Minibinder mutations against a Bacteroidota TraR/DksA family regulator

An isoleucine on one of the target's helices sat in the middle of this site, with hydrophobic side chains of the starting binder gathered around it. The target was a TraR/DksA family transcriptional regulator from Bacteroidota, possibly a single domain, and the binder had 89 residues. All structures and binding effects here were computed and would need confirming by experiment.

Target: MPELNKPEIRQKIKSEIQKTEKLISEYIELTQPIEPENAIGRISRMDAINNKSVTEAALRKAREKLDKLKFALSKIDEENFGICIQCKAPIPIGRLLIMPQSQTCVKCSC

Starting binder: SLDRRLTRRQARGIIRVFERAKDRVSARDRRSLDRLIRFIRRNPTISLARFYEALESNDSFENIMNRLPASEGEFDEMLDQLVEADRAQ

Computed backbone of the complex, before any changes:
Amino acid sequence: MPELNKPEIRQKIKSEIQKTEKLISEYIELTQPIEPENAIGRISRMDAINNKSVTEAALRKAREKLDKLKFALSKIDEENFGICIQCKAPIPIGRLLIMPQSQTCVKCSC
Amino acid sequence: SLDRRLTRRQARGIIRVFERAKDRVSARDRRSLDRLIRFIRRNPTISLARFYEALESNDSFENIMNRLPASEGEFDEMLDQLVEADRAQ
């Protein structure tokens, strides 16, 4: 197993935060209220409402991811960073590089 | 940097893990796995960075990563080998 490289993981967390913040800003813009004066028809209005609902779900998921990333960043300098909170085994480094917000190993994540 | 490219053997191994994961996930997540498998088949020698990006952009990414089958660490061991090889460059 490769060694834990905290600077590398810190950079990954910061990059993921920036990307997620940008995505959240875009989703917020797409979820702006639909103005009644600009309604174009019942079917078209229903399509617009459905797209807003899908975007709002994506926004909630992005906000949850951002919270996990910020938590991981606040913990990166602690000695126990990168260990599973349940079984205390090291989280594999390849997993941390792709999901730096991970708090559990694959066994405990099931 | 993650510039190291997958070998075709590594791509086939990843596909095998994802195929086995289908039985452990919802129907929605199976469709997402099929998309990942097709992507890897078309791009068997992509860089680890592009592979990570494809995983991270998948709607079912976290569910898939948490439900990988067989020995529970087989996929993670493959990723660790790729990271180790990339660092040796």

Binder helices 3 and 4 met at that isoleucine, target I98, while helix 5 lay along the target's P92 to R95 stretch and N-terminus. Each design mutated the running best, initially the starting binder, and was compared with it.

Design 1 was N66D/V83M. Binder N66 had rested against target S109, and V83 against target P2. Predicted affinity fell sharply. The complex could not be modelled reliably, so the added charge and the longer side chain could not be judged separately.

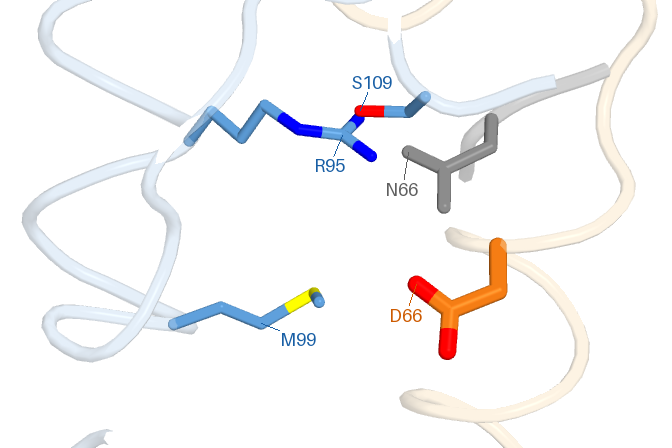
N66D with target R95, M99 and S109, showing the old side chain in gray, the new one in orange and target residues in blue. Throughout, dashed lines are the polar contacts of just the one model drawn; the text follows the consensus of the predictions, so the two can differ.

Design 2, E56L, replaced a helix 3 glutamate that formed salt bridges with target K12 and K19, lay near the like-charged E16 and touched I98. It was predicted to be deleterious. Leucine only grazed target K12, E16 and I98, although binder L79 gained contact with I98. A nonpolar side chain probably offered little to this charged patch.

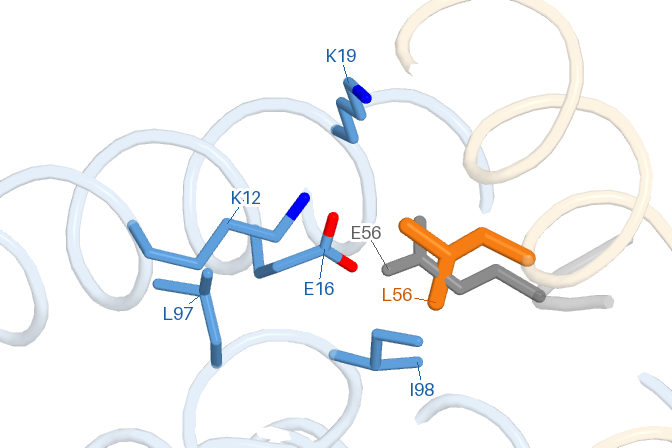
E56L with target K12, E16, K19 and I98.

Design 3 made L55I, at a helix 3 leucine lying against target I98. It came out behind in the prediction, and its placement was uncertain. Isoleucine branches closer to the backbone, which may have spoiled the fit despite its similar hydrophobicity.

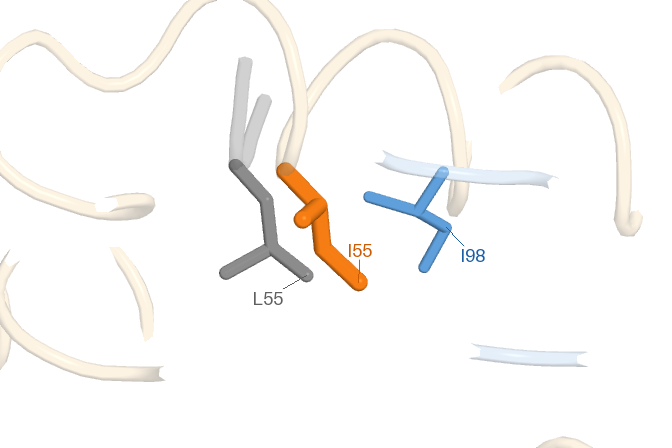
L55I with target I98.

Design 4 was E56S, again removing the glutamate that bridged to target K12 and K19. Predicted affinity rose, and this became the running best. Serine hydrogen-bonded to target K12 and the I98 backbone. Binder E53 took over the K19 salt bridge, though near target E16, and binder N66 gained a hydrogen bond to target R95. A small hydroxyl apparently suited the spot because it could make close polar contacts, unlike leucine, without bringing a charge of its own toward E16.

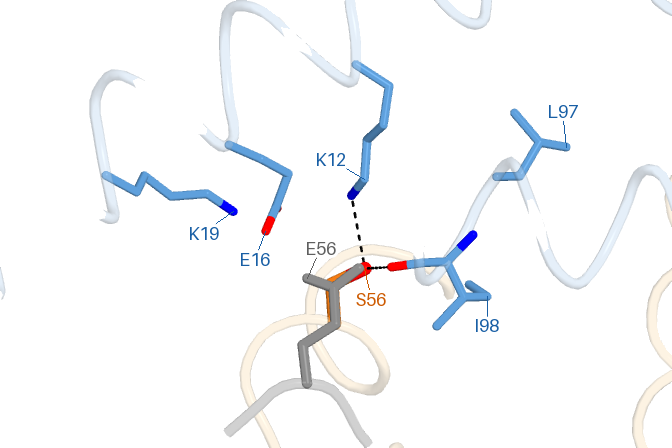
E56S with target K12, E16, K19 and I98.

Design 5 introduced M65D/P69D. Binder M65, in helix 4, had lain against target R95 and M99 with a backbone hydrogen bond to R95, while the loop residue P69 had no lasting contact. The pair was computed to be strongly unfavorable, and no dependable arrangement emerged. Aspartate may have been too short to replace methionine, or the loop may have needed its proline.

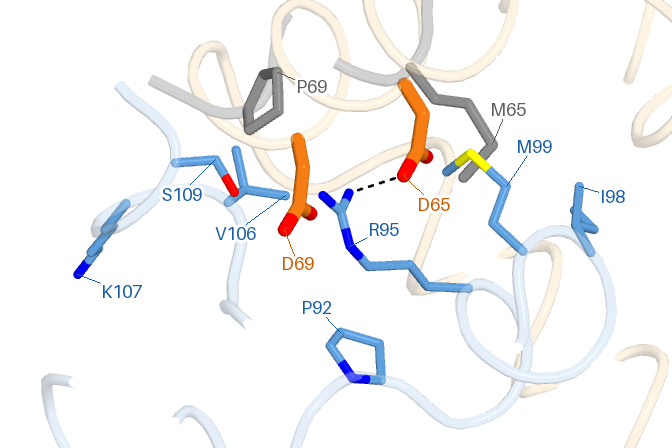
M65D/P69D with target R95, M99, V106 and S109.

In design 6, F61Y added a hydroxyl to a helix 4 ring that sat against target I98. It was expected to hurt considerably. Tyrosine touched target K65, I98 and M99 and hydrogen-bonded to K65 and Q101, but binder D76, L79 and V83 lost their contacts with target V106, I98 and P2, respectively. Accommodating the hydroxyl may have shifted helix 5.

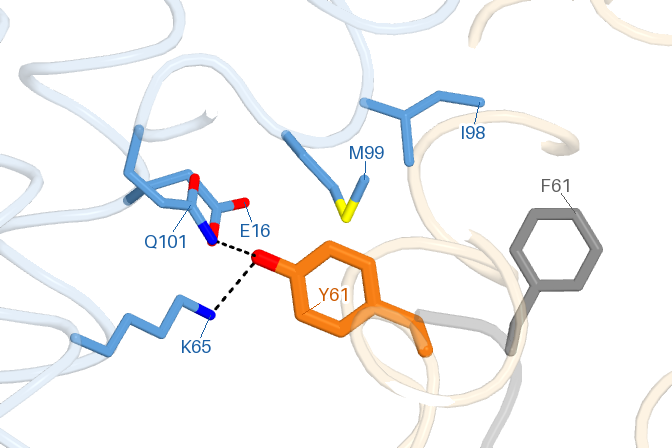
F61Y with target K65, I98, M99 and Q101.

Design 7 combined E62K/M65D in helix 4. Binder E62 had touched target M99 and hydrogen-bonded to Q101, and M65 had contacted target R95 and M99. Predicted affinity dropped steeply, leaving the binding mode unresolved. Lysine could have been repelled by the nearby target R95, but the shortening at position 65 was an equally plausible cause.

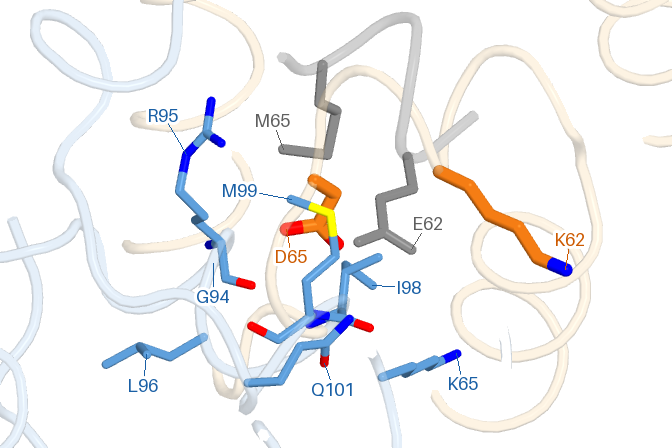
E62K/M65D overlaid on the earlier design's pose, with target R95, M99 and Q101.

Design 8 was R35E/S57D. Binder R35, in helix 2, had no persistent target contact, and S57, in helix 3, only brushed target K19. The pair was predicted to be beneficial and was carried forward. D57 formed a salt bridge with K19 and lay near target E16, while binder E53 was no longer close to E16. E35 stayed out of contact. The new bridge was the likelier explanation, though neither mutation was tested alone.

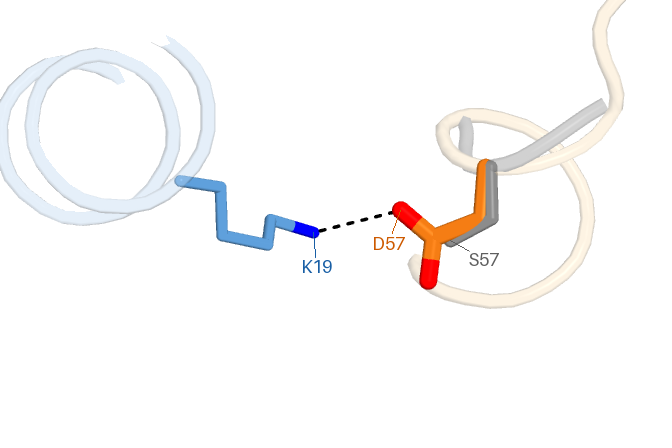
S57D with target K19.

Design 9, D57R/N66S, changed that aspartate bridging to target K19 and the asparagine that hydrogen-bonded to target R95 and touched S109. It came out far behind in the prediction, with no trustworthy model of the complex. Arginine may have repelled K19, and serine may have fallen short of asparagine's partners.

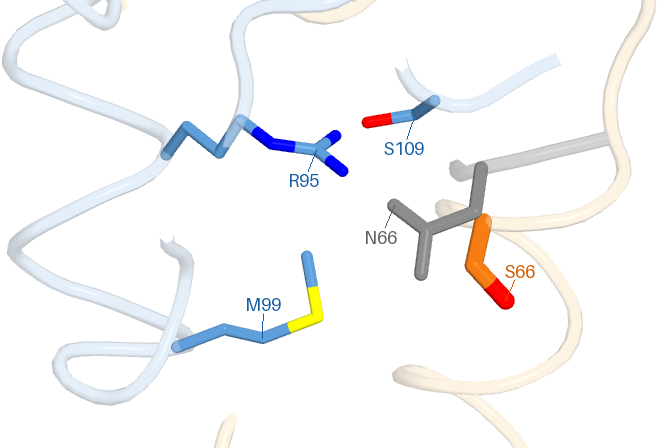
N66S with target R95, M99 and S109.

Design 10 placed D76E/D80V in helix 5. Binder D76 had contacted target P92 and V106 and formed a salt bridge with R95, while D80 touched target P2 and hydrogen-bonded to the backbone of I93 and G94. Predicted affinity fell a long way, and the binder's position was unclear. A valine side chain cannot make those hydrogen bonds, a likely cost, though the longer glutamate may also have contributed.

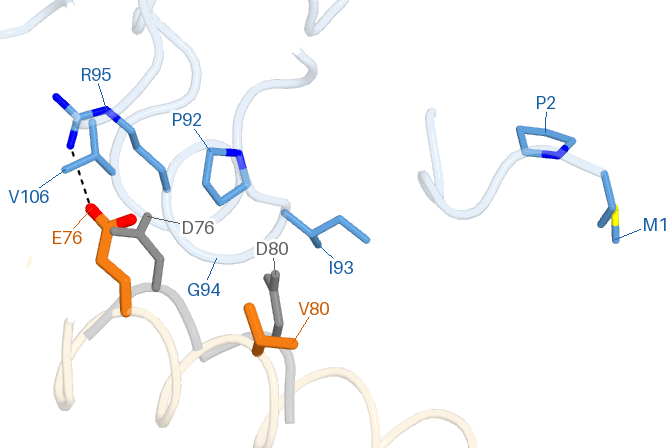
D76E/D80V with target P2, P92, I93, G94 and R95.

Design 11 made M65R at the methionine beside target R95 and M99. This was computed to be highly unfavorable. No reliable complex was obtained, but repulsion between the new arginine and target R95 was a reasonable inference.

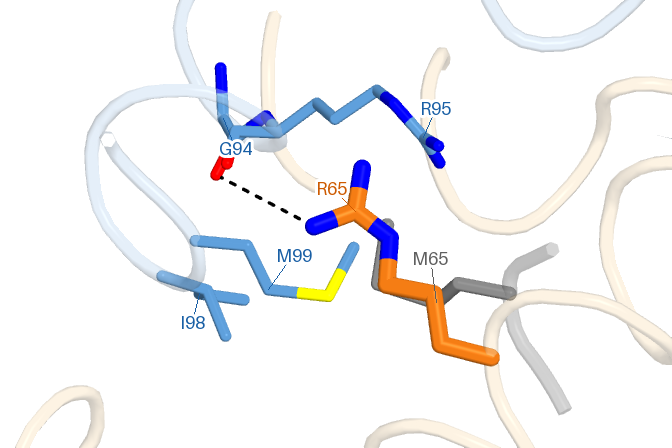
M65R with target R95, I98 and M99.

Design 12 was E62T/D76N, altering the glutamate at target M99 and Q101 and the aspartate at target P92, R95 and V106. The pair was expected to hurt badly. T62 kept M99 without the Q101 hydrogen bond, and N76 only skimmed its former partners. Binder E72 reached target V106, but binder N66 lost target S109 and D80 lost its bond to target I93. Removing two acids near R95 may have loosened both helices.

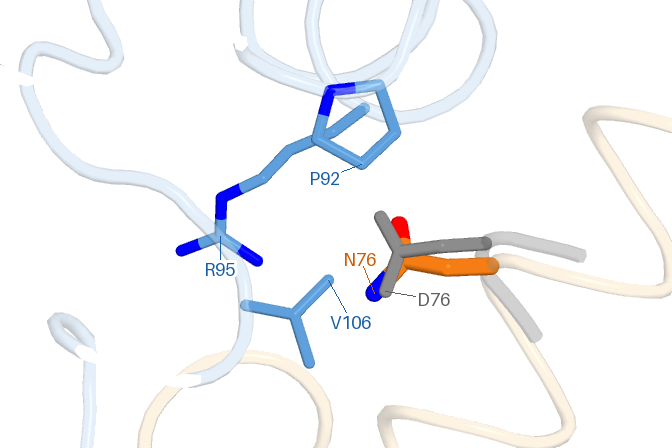
D76N with target P92, R95 and V106.

Design 13 repeated F61Y on the current running best, where the phenylalanine still touched target I98. The prediction was strongly deleterious. Tyrosine contacted target I98 and M99, this time without hydrogen bonds or losses elsewhere, so the contacts did not explain the result.

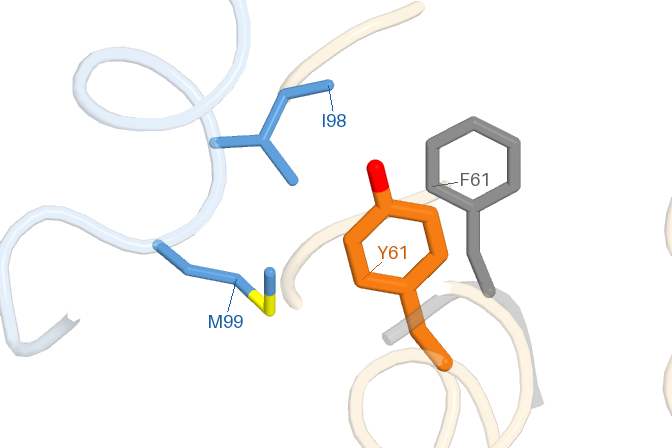
F61Y with target I98 and M99.

Design 14, E62V/D76M, put nonpolar residues in place of the acids that had bonded to target Q101 and R95. Predicted affinity fell markedly, and the complex was poorly defined. As in design 12, the loss of negative charge near R95 was a possible cause.

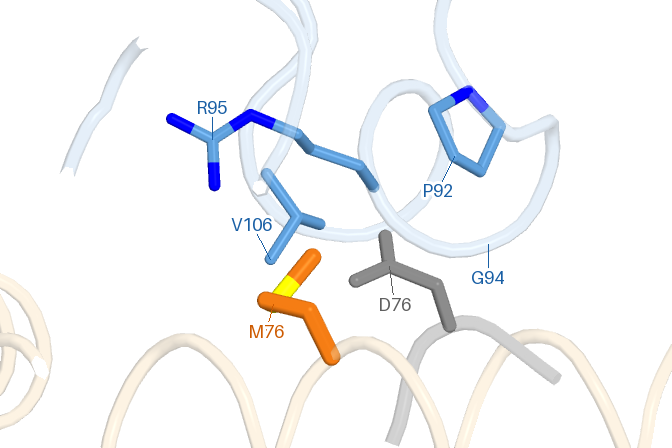
D76M with target P92, R95 and V106.

Design 15 introduced S56F/V83R. Binder S56 had hydrogen-bonded to target K12 and the I98 backbone, and V83 had touched target P2. The pair was computed to be very unfavorable and could not be placed with confidence. Phenylalanine lacks the hydroxyl, and either larger side chain may have crowded the interface.

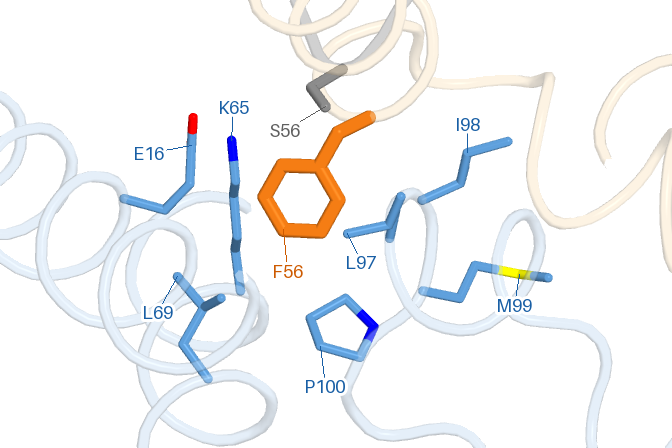
S56F with target E16, L97, I98 and M99.

Design 16 was Y52L/M65E. Binder Y52, in helix 3, had rested on target L97 and I98, and M65 on target R95 and M99. It came out ahead in the prediction and became the running best. L52 kept both hydrophobic contacts. E65 touched target V106 and formed a salt bridge with R95, while binder N66 and D76 gave up their bonds to R95 and D80 gained contact with target M1. Glutamate may have combined enough reach, which aspartate lacks, with a complementary charge, though the leucine could share the credit.

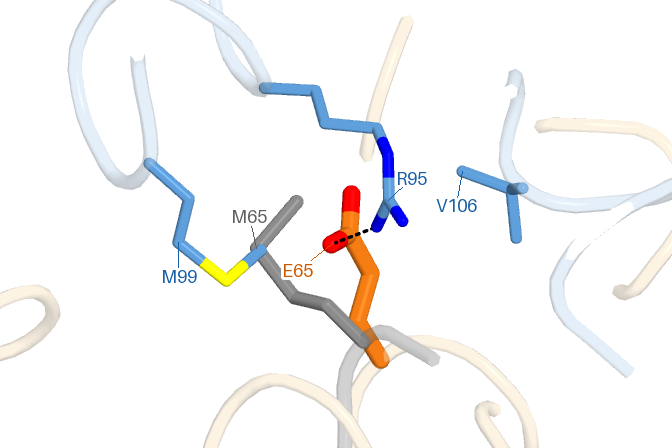
M65E with target R95, M99 and V106.

Design 17 made S56V/N66S, changing the serine bonded to target K12 and I98 and the asparagine now touching target S109 and C110. Predicted affinity fell heavily, and the binding mode was uncertain. Losing the hydroxyl at position 56 probably mattered, though the shorter residue at 66 could not be ruled out.

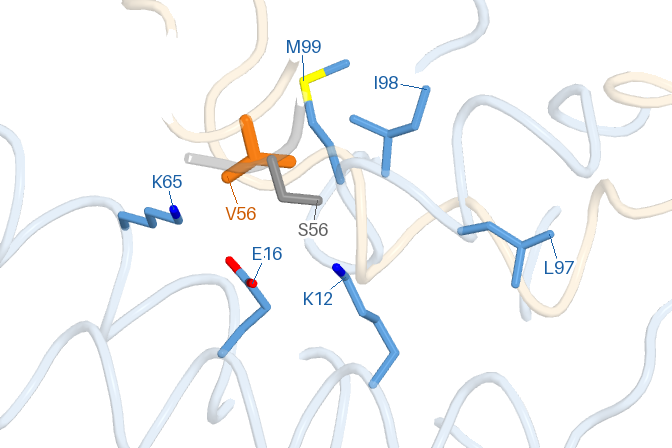
S56V overlaid on the earlier design's pose, with target K12, E16 and I98.

Design 16 was the best overall, carrying R35E/Y52L/E56S/S57D/M65E. Its predicted affinity was far above the starting binder's, and its interface was modelled with confidence.

Final binder: SLDRRLTRRQARGIIRVFERAKDRVSARDRRSLDELIRFIRRNPTISLARFLEALSDNDSFENIENRLPASEGEFDEMLDQLVEADRAQ

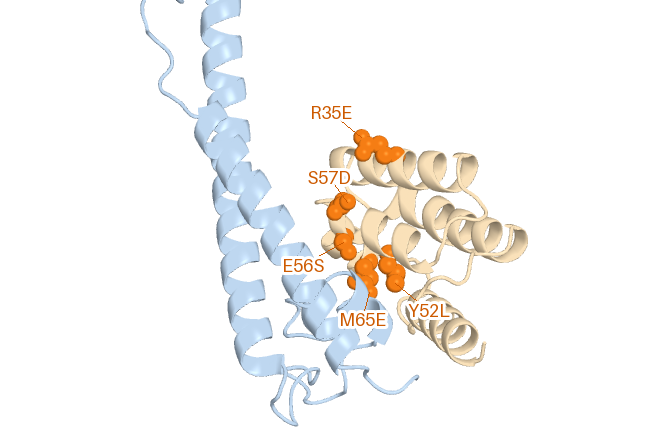
The final complex, with the target pale blue, the binder pale orange and side chains that differ from the start as orange spheres.

The predictions favored a hydrophobic core around target I98, made of binder L55, F61 and a leucine or tyrosine at 52. Beside it, they favored a small hydroxyl at 56 for target K12 and the I98 backbone, acids at 53 and 57 for target K19, and acids at 62 and 65 for target R95, both forming salt bridges to it in the final model. Binder N66, D76, D80 and V83 appeared worth keeping, although each was changed only in pairs, and binder R87 supplied an untested salt bridge to target E8. The predictions disfavored isoleucine at 55, tyrosine at 61, leucine at 56 and arginine at 65. Less certainly, they argued against other nonpolar residues at 56, aspartate at 65 and positive charges facing target K19 or R95.